# Mutating a nanobody against a phosphatase-like domain

This site poses a problem of mixed chemistry. Its helices, strand and loops set greasy side chains beside polar and charged ones, so a binder must cover the former without stranding the latter. The target is the phosphatase-like domain-containing beta-lactamase hydrolase-like protein of Amylibacter sp. SFDW26. All structures and binding outcomes here are predictions, with no experimental measurements behind them.

Target sequence: MNESEFNQCIILIGFKKYKGVRVVSVNIKKIDNDFSIADQVNATDIALISAMGFRSIVCVRPDGEDKAQELFEIVANSATISGVEPIYLPVHELEPTQKHVNVFARLFPKMARPILAYSKTGERAKALYVAYCNNAFSAG

Starting nanobody: EVQLVESGGGLVQAGGSLRLSCAASGSLSDVINMGWYRQAPGKQRVVVASISRSGSTAYSNSVKGRFTISRDNAKNTVYLQMNSLKPEDTAVYYCWLQNIDGGPYWGQGTQVTVSS

Folding the sequences together gives this model.
């Protein structure tokens, strides 16, 4: 798959959301070949996420941030059915800490690719990956 | 911190059965999900089954109806009963445990080989 085809897939996911007939609510943004971020993922999104080729999903959003928020357990069950490995790495803080980055560094090399990570808006998921990449570069 | 030890793997003929066990020890706090994934040589790992702390189960389509996951919360142990085994089930099987405060822990793996 070339970069243009992958980018078009992301755009198509995004366009099906706000015209009054919304059946997919996830907004996925590619960071690199291995890693993408999204806002809140629900169990009903997982079949499509799997069809897009994702093999791991990382929940960065702690359970209980909003009353209507779907619990990780429910998302994880749907992920398992679709062959997507569910991973819970909650970041309660506004930004990930060094402990979060250390945990991610232990997990990331072993995760099946490509990986989708989500938080409420995707920003904590992005910050976690950026912090990991900066640590790896600095240690190098 | 947390150690996971798998057992029960081995060589079995197609159509046979095996029961995998995985015992967790160490600094266990709120364990939410436990489960199994497998990795065949040269392939990425794939999730096989999961079970929530309340006992709710989920299975990948490739094993549904043949495999049964269960857990013993008092022993922090997860089991995988594998029936009607096929050569395609040949892989290293890893257990995993999801802790509420940190990322998951993964075991060292146990080999399952299904001969035709």
């Amino acid at each position: 798959m070339n970069e243009s085809e992958f980018n078009q897939c992301i755009i198509l996911i995004g366009f099906k959301k706000y015209k009054g007939v919304r059946v997919v609510s996830v907004n996925i943004k590619k960071i690199d070949n291995d890693f993408s971020i999204a806002d809140q993922v629900n169990a009903t999104d997982i079949a499509l996420i799997s069809a897009m080729g994702f093999r791991s999903i990382v929940c960065v959003r702690p359970d209980g941030e909003d009353k209507a928020q779907e619990l990780f357990e429910i998302v994880a069950n749907s992920a398992t059915i679709s062959g997507v490995e569910p991973i819970y790495l909650p970041v309660h803080e506004l930004e990930p800490t060094q402990k979060h980055v250390n945990v991610f560094a232990r997990l990331f090399p072993k995760m099946a690719r490509p990986i989708l990570a989500y938080s409420k808006t995707g920003e904590r998921a992005k910050a976690l990956y950026v912090a990991y990449c900066n640590n790896a570069f600095s240690a190098g | 911190e947390v150690q996971l030890v798998e057992s029960g793997g081995g060589l079995v003929q197609a159509g046979g059965s095996l029961r995998l066990s995985c015992a967790a020890s160490g600094s266990l706090s709120d364990v939410i999900n436990m489960g199994w994934y497998r990795q065949a040589p040269g392939k990425q790992r794939v999730v096989v089954a999961s079970i929530s702390r309340s006992g709710s189960t989920a299975y990948s389509n490739s094993v549904k109806g043949r495999f049964t996951i269960s857990r013993d919360n008092a022993k922090n142990t997860v089991y995988l009963q594998m029936n009607s085994l096929k050569p395609e089930d040949t892989a290293v099987y890893y257990c995993w445990l999801q802790n509420i405060d940190g990322g998951p822990y993964w075991g060292q793996g146990t080999q399952v080989t299904v001969s035709s």

Numbering runs sequentially along each chain, not by an antibody scheme. Each round mutates the nanobody and is compared with the baseline, the best design so far.

## Round 1: N33W

Q: N33, in CDR1, grazes the target's F72, E73, A76 and N77. What does N33W do to predicted affinity?

A: It leaves it about the same. Tryptophan rests against all four, and the binder's S54 gains a hydrogen bond to E73. Extra contact alone seems insufficient here, and the baseline stays.

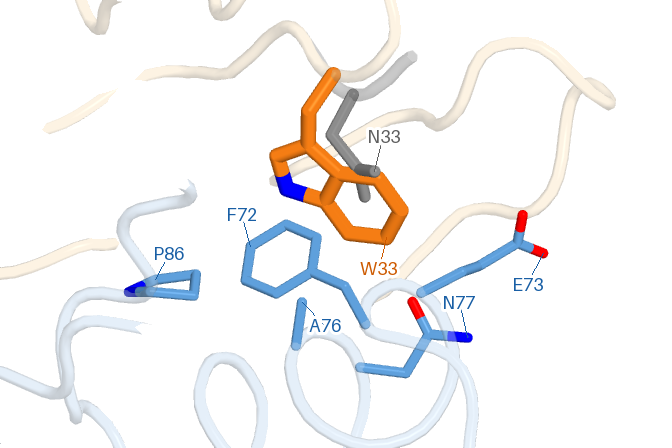
N33W beside target F72, E73, A76 and N77, with the old side chain gray, the new orange and target residues blue. Only one of the repeated predictions is pictured each time, with dashes for its possible hydrogen bonds; the text goes by what most predictions agree on, which may be fewer bonds.

## Round 2: G103V

Q: G103, in CDR3, lightly brushes the target's Y88, L89 and V103. With G103V, is the binder predicted to become less sticky?

A: Yes, far less, and no reliable binding mode emerges. The loop may need glycine's small size or backbone freedom.

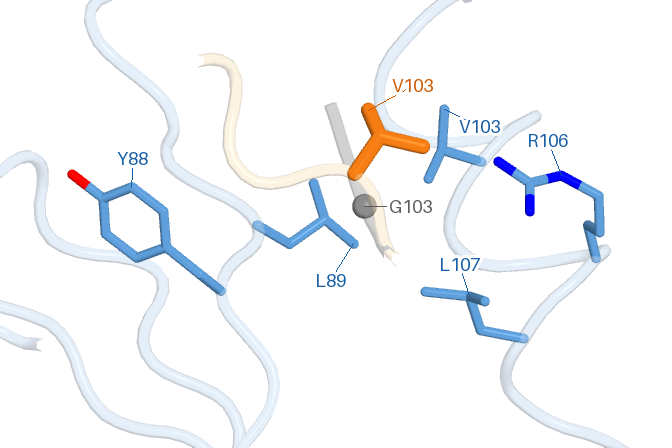
G103V laid onto the earlier pose, near target Y88, L89 and V103.

## Round 3: G103Q

Q: Is predicted binding impaired by G103Q, which puts a polar side chain by the same target residues?

A: Yes, severely, again without a trustworthy placement. Greasy and polar replacements both fare badly, suggesting little room for a side chain. Glycine stays.

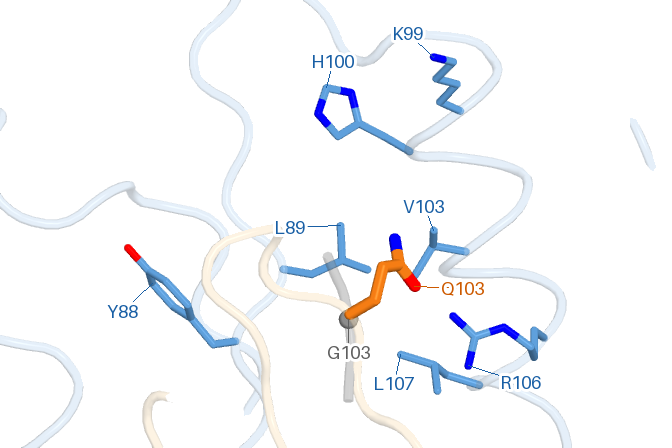
G103Q laid onto the earlier pose, near target Y88, L89 and V103.

## Round 4: S56T

Q: S56, in CDR2, hydrogen-bonds to the target's N77. Is S56T harmful or helpful?

A: Neither, by prediction. Threonine only skims N77, while the binder's W106 gains a hydrogen bond to the target's E85, possibly offsetting the loss. The baseline is unchanged.

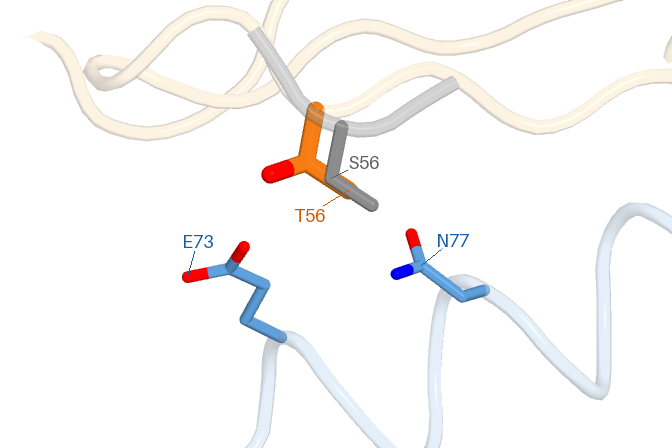
S56T beside target E73 and N77.

## Round 5: P104I

Q: P104, in CDR3, lies against the target's I87 and L107. What does P104I do to expected affinity?

A: It reduces it sharply, leaving the complex uncertain. Isoleucine is greasy like those partners, so shape is the likelier problem, perhaps its branch next to the backbone. It is dropped.

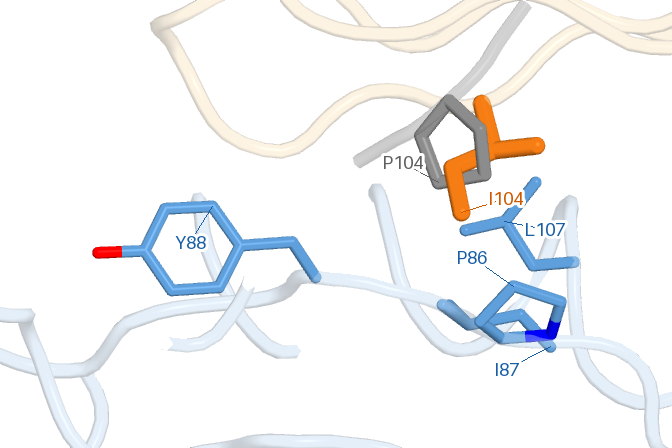
P104I beside target I87 and L107.

## Round 6: Y59F

Q: Y59, in CDR2, makes glancing contact with the target's T80 and I81. Does Y59F make the modelled binder less sticky?

A: No, about equally sticky. Phenylalanine stays just as peripheral, though the binder's Y105 now meets the target's R106. The hydroxyl appears dispensable, but the baseline keeps it.

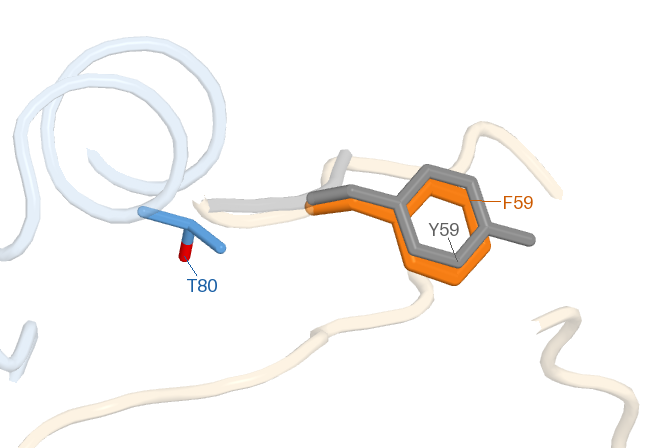
Y59F beside target T80.

## Round 7: I100Y

Q: I100, in CDR3, just reaches the target's Y88 and P90. Is computed binding impaired by I100Y?

A: Yes, greatly, and the nanobody cannot be placed with confidence. Such slight original contacts do not explain the result. Isoleucine remains.

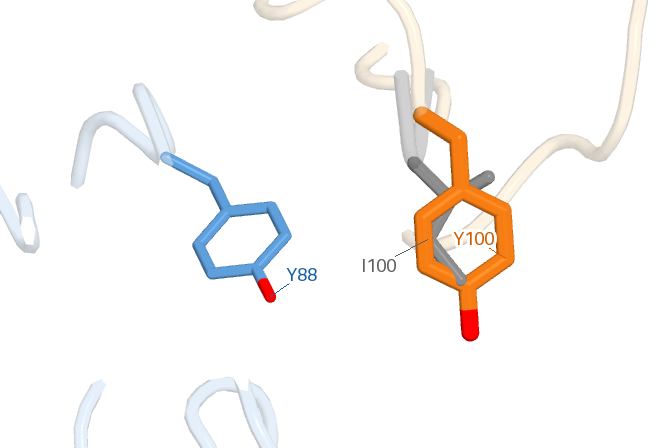
I100Y beside target Y88.

## Round 8: S50V

Q: S50, in CDR2, sits against the target's T80 and hydrogen-bonds to it. Is S50V harmful or helpful?

A: Very harmful, the prediction says, with no dependable pose. Valine cannot make that bond and branches close to the backbone; either could matter. It is discarded.

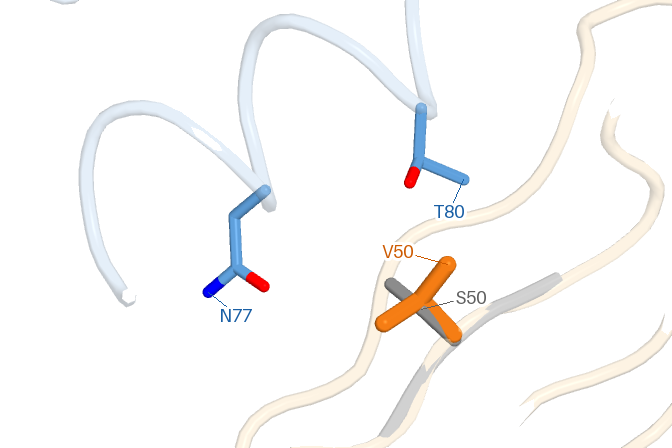
S50V laid onto the earlier pose, near target N77 and T80.

## Round 9: S52K

Q: S52, in CDR2, contacts the target's E73. What does S52K do to predicted affinity?

A: It lowers it steeply, and no convincing complex forms. Lysine complements glutamate in charge but may be too long for this spot. Serine stays.

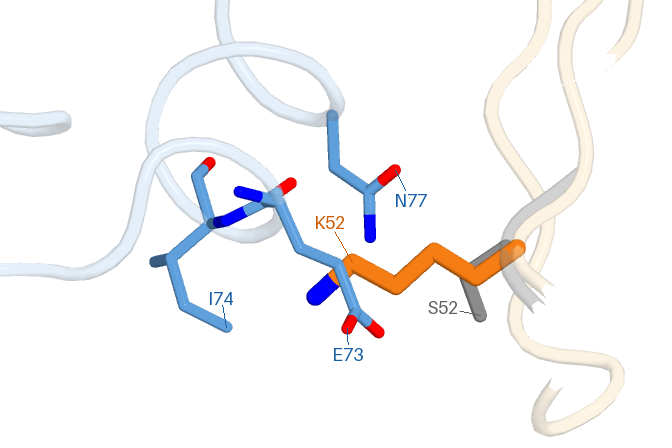
S52K laid onto the earlier pose, near target E73, I74 and N77.

## Round 10: S50N

Q: With S50N replacing the serine bonded to the target's T80, is the binder expected to become less sticky?

A: No, it becomes stickier. Asparagine still leans on T80 but hydrogen-bonds to the target's N77 instead. Its longer polar reach probably suits this helix face. S50N joins the baseline.

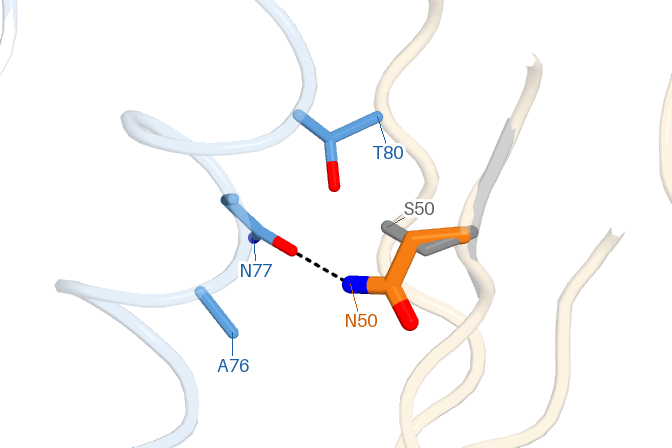
S50N beside target A76, N77 and T80.

## Round 11: S56I

Q: Is predicted binding impaired by S56I, at the serine that hydrogen-bonds to the target's N77?

A: Yes, impaired. Isoleucine hardly meets N77. Threonine also lost that bond without a clear penalty, so added greasy bulk in a polar spot is the likelier cause. S56 is retained.

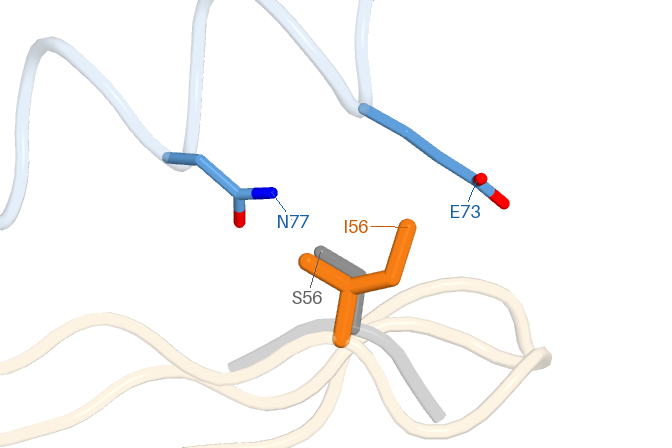
S56I beside target E73 and N77.

## Round 12: A58T

Q: A58, in CDR2, nestles against the target's N77 and T80. Is A58T harmful or helpful?

A: Very harmful, as modelled. Threonine keeps both contacts, reaches I81 and hydrogen-bonds to N77, but the binder's N50 and S56 both lose their bonds to N77. One new bond seems to disrupt a better network, so alanine stays.

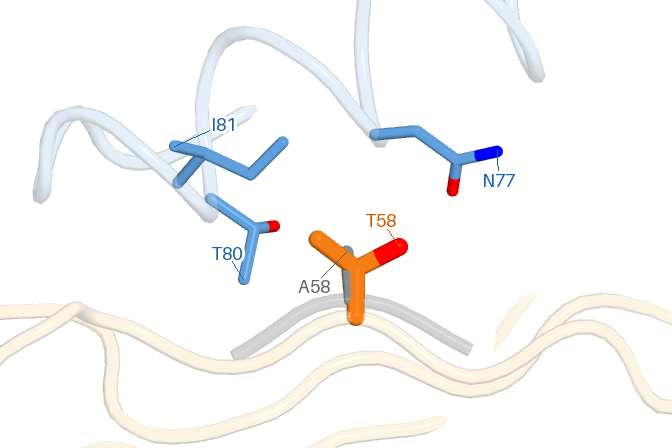
A58T beside target N77, T80 and I81.

## Round 13: P104F

Q: In the baseline, P104 touches the target's I87 and L107, and its backbone hydrogen-bonds to the target's R106. What does P104F do to computed affinity?

A: It raises it. Phenylalanine keeps these interactions, and the binder's W106 gains contact with R106. However, the binder's W96 leaves the target's P86, and G103 loses a backbone bond to the target's Y88. A flat ring may fit this greasy patch better than isoleucine does. P104F is carried forward.

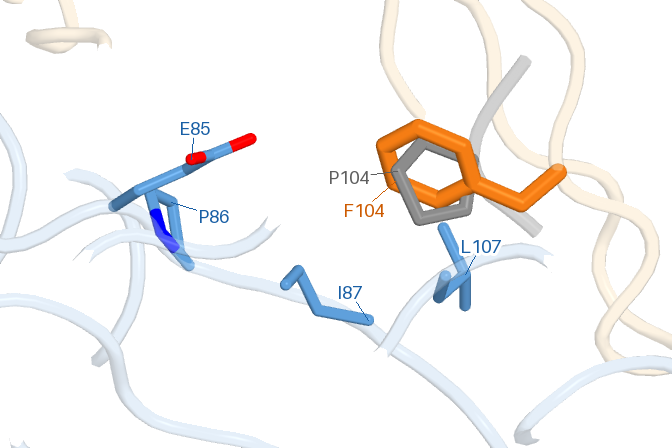
P104F beside target I87 and L107.

## Round 14: N50T

Q: N50 now hydrogen-bonds to the target's N77 and T80, resting on the latter. Does N50T make the binder less sticky in the prediction?

A: Yes, far less, with no credible docking. Threonine has serine's hydroxyl yet fares like valine, which suggests that branching beside the backbone is poorly tolerated. Asparagine remains.

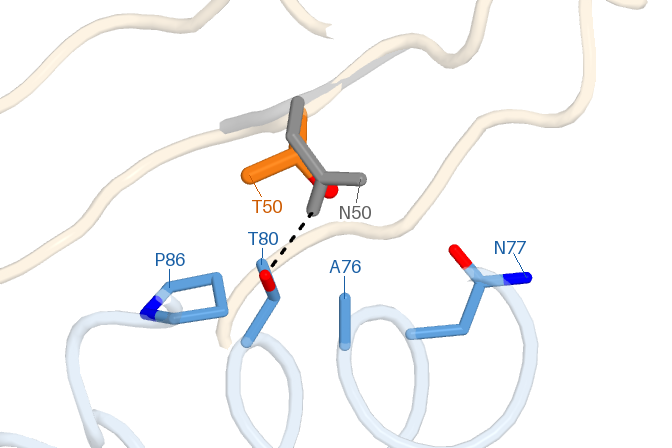
N50T beside target A76, N77 and T80.

## Round 15: N33R

Q: N33 currently has only faint contact with the target's F72 and A76. Is predicted binding impaired by N33R?

A: Not at all; it is enhanced. Arginine lies along A76 and hydrogen-bonds to N77 and the backbone of E73. The binder's N61 gains contact with the target's I81, while N50 loses its bond to N77 and Q98 its packing against the target's Y88. Long-reaching hydrogen-bond donors probably supply what tryptophan's bulk could not. N33R is kept.

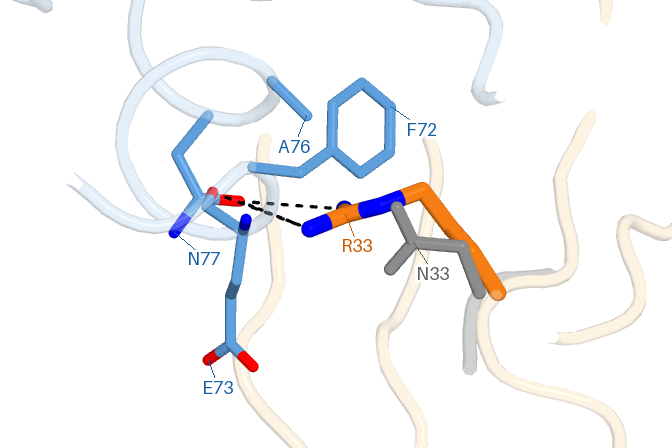
N33R beside target F72, E73, A76 and N77.

## What this target wants from a binder

The best design is N33R+S50N+P104F, with a confidently modelled interface and far better predicted binding than the start.

Final nanobody: EVQLVESGGGLVQAGGSLRLSCAASGSLSDVIRMGWYRQAPGKQRVVVANISRSGSTAYSNSVKGRFTISRDNAKNTVYLQMNSLKPEDTAVYYCWLQNIDGGFYWGQGTQVTVSS

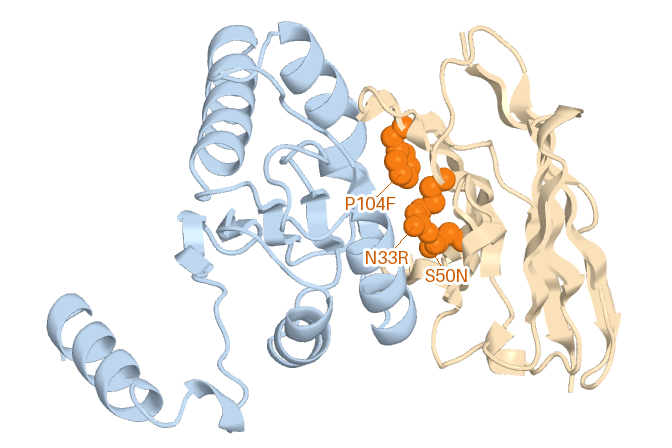
The final complex, with the target pale blue, the binder pale orange and side chains that differ from the start as orange spheres.

Against the target helix bearing E73, N77 and T80, the predictions favor well-placed hydrogen bonds: long R33, amide N50, and small S52 and S56, with compact A58 alongside. Against the target's I87 and L107 they favor aromatic F104, next to a glycine at binder position 103.

Other contacts go untested but help form the modelled interface. The binder's R45 and D101 make salt bridges with the target's E85 and K99, while Q44, N61 and Q98 hydrogen-bond to the target's backbone. Nonpolar binder residues supply cover: I32 over F72 and Y88, V47 over T80 and V84, and W106 over R106, L107 and K110.

In the binder, the predictions argue against valine or threonine at 50, lysine at 52, isoleucine at 56 or 104, threonine at 58, tyrosine at 100, and replacing G103. Overall, they favor side chains that fit the local shape and its hydrogen-bond network over added bulk or opposite charge alone.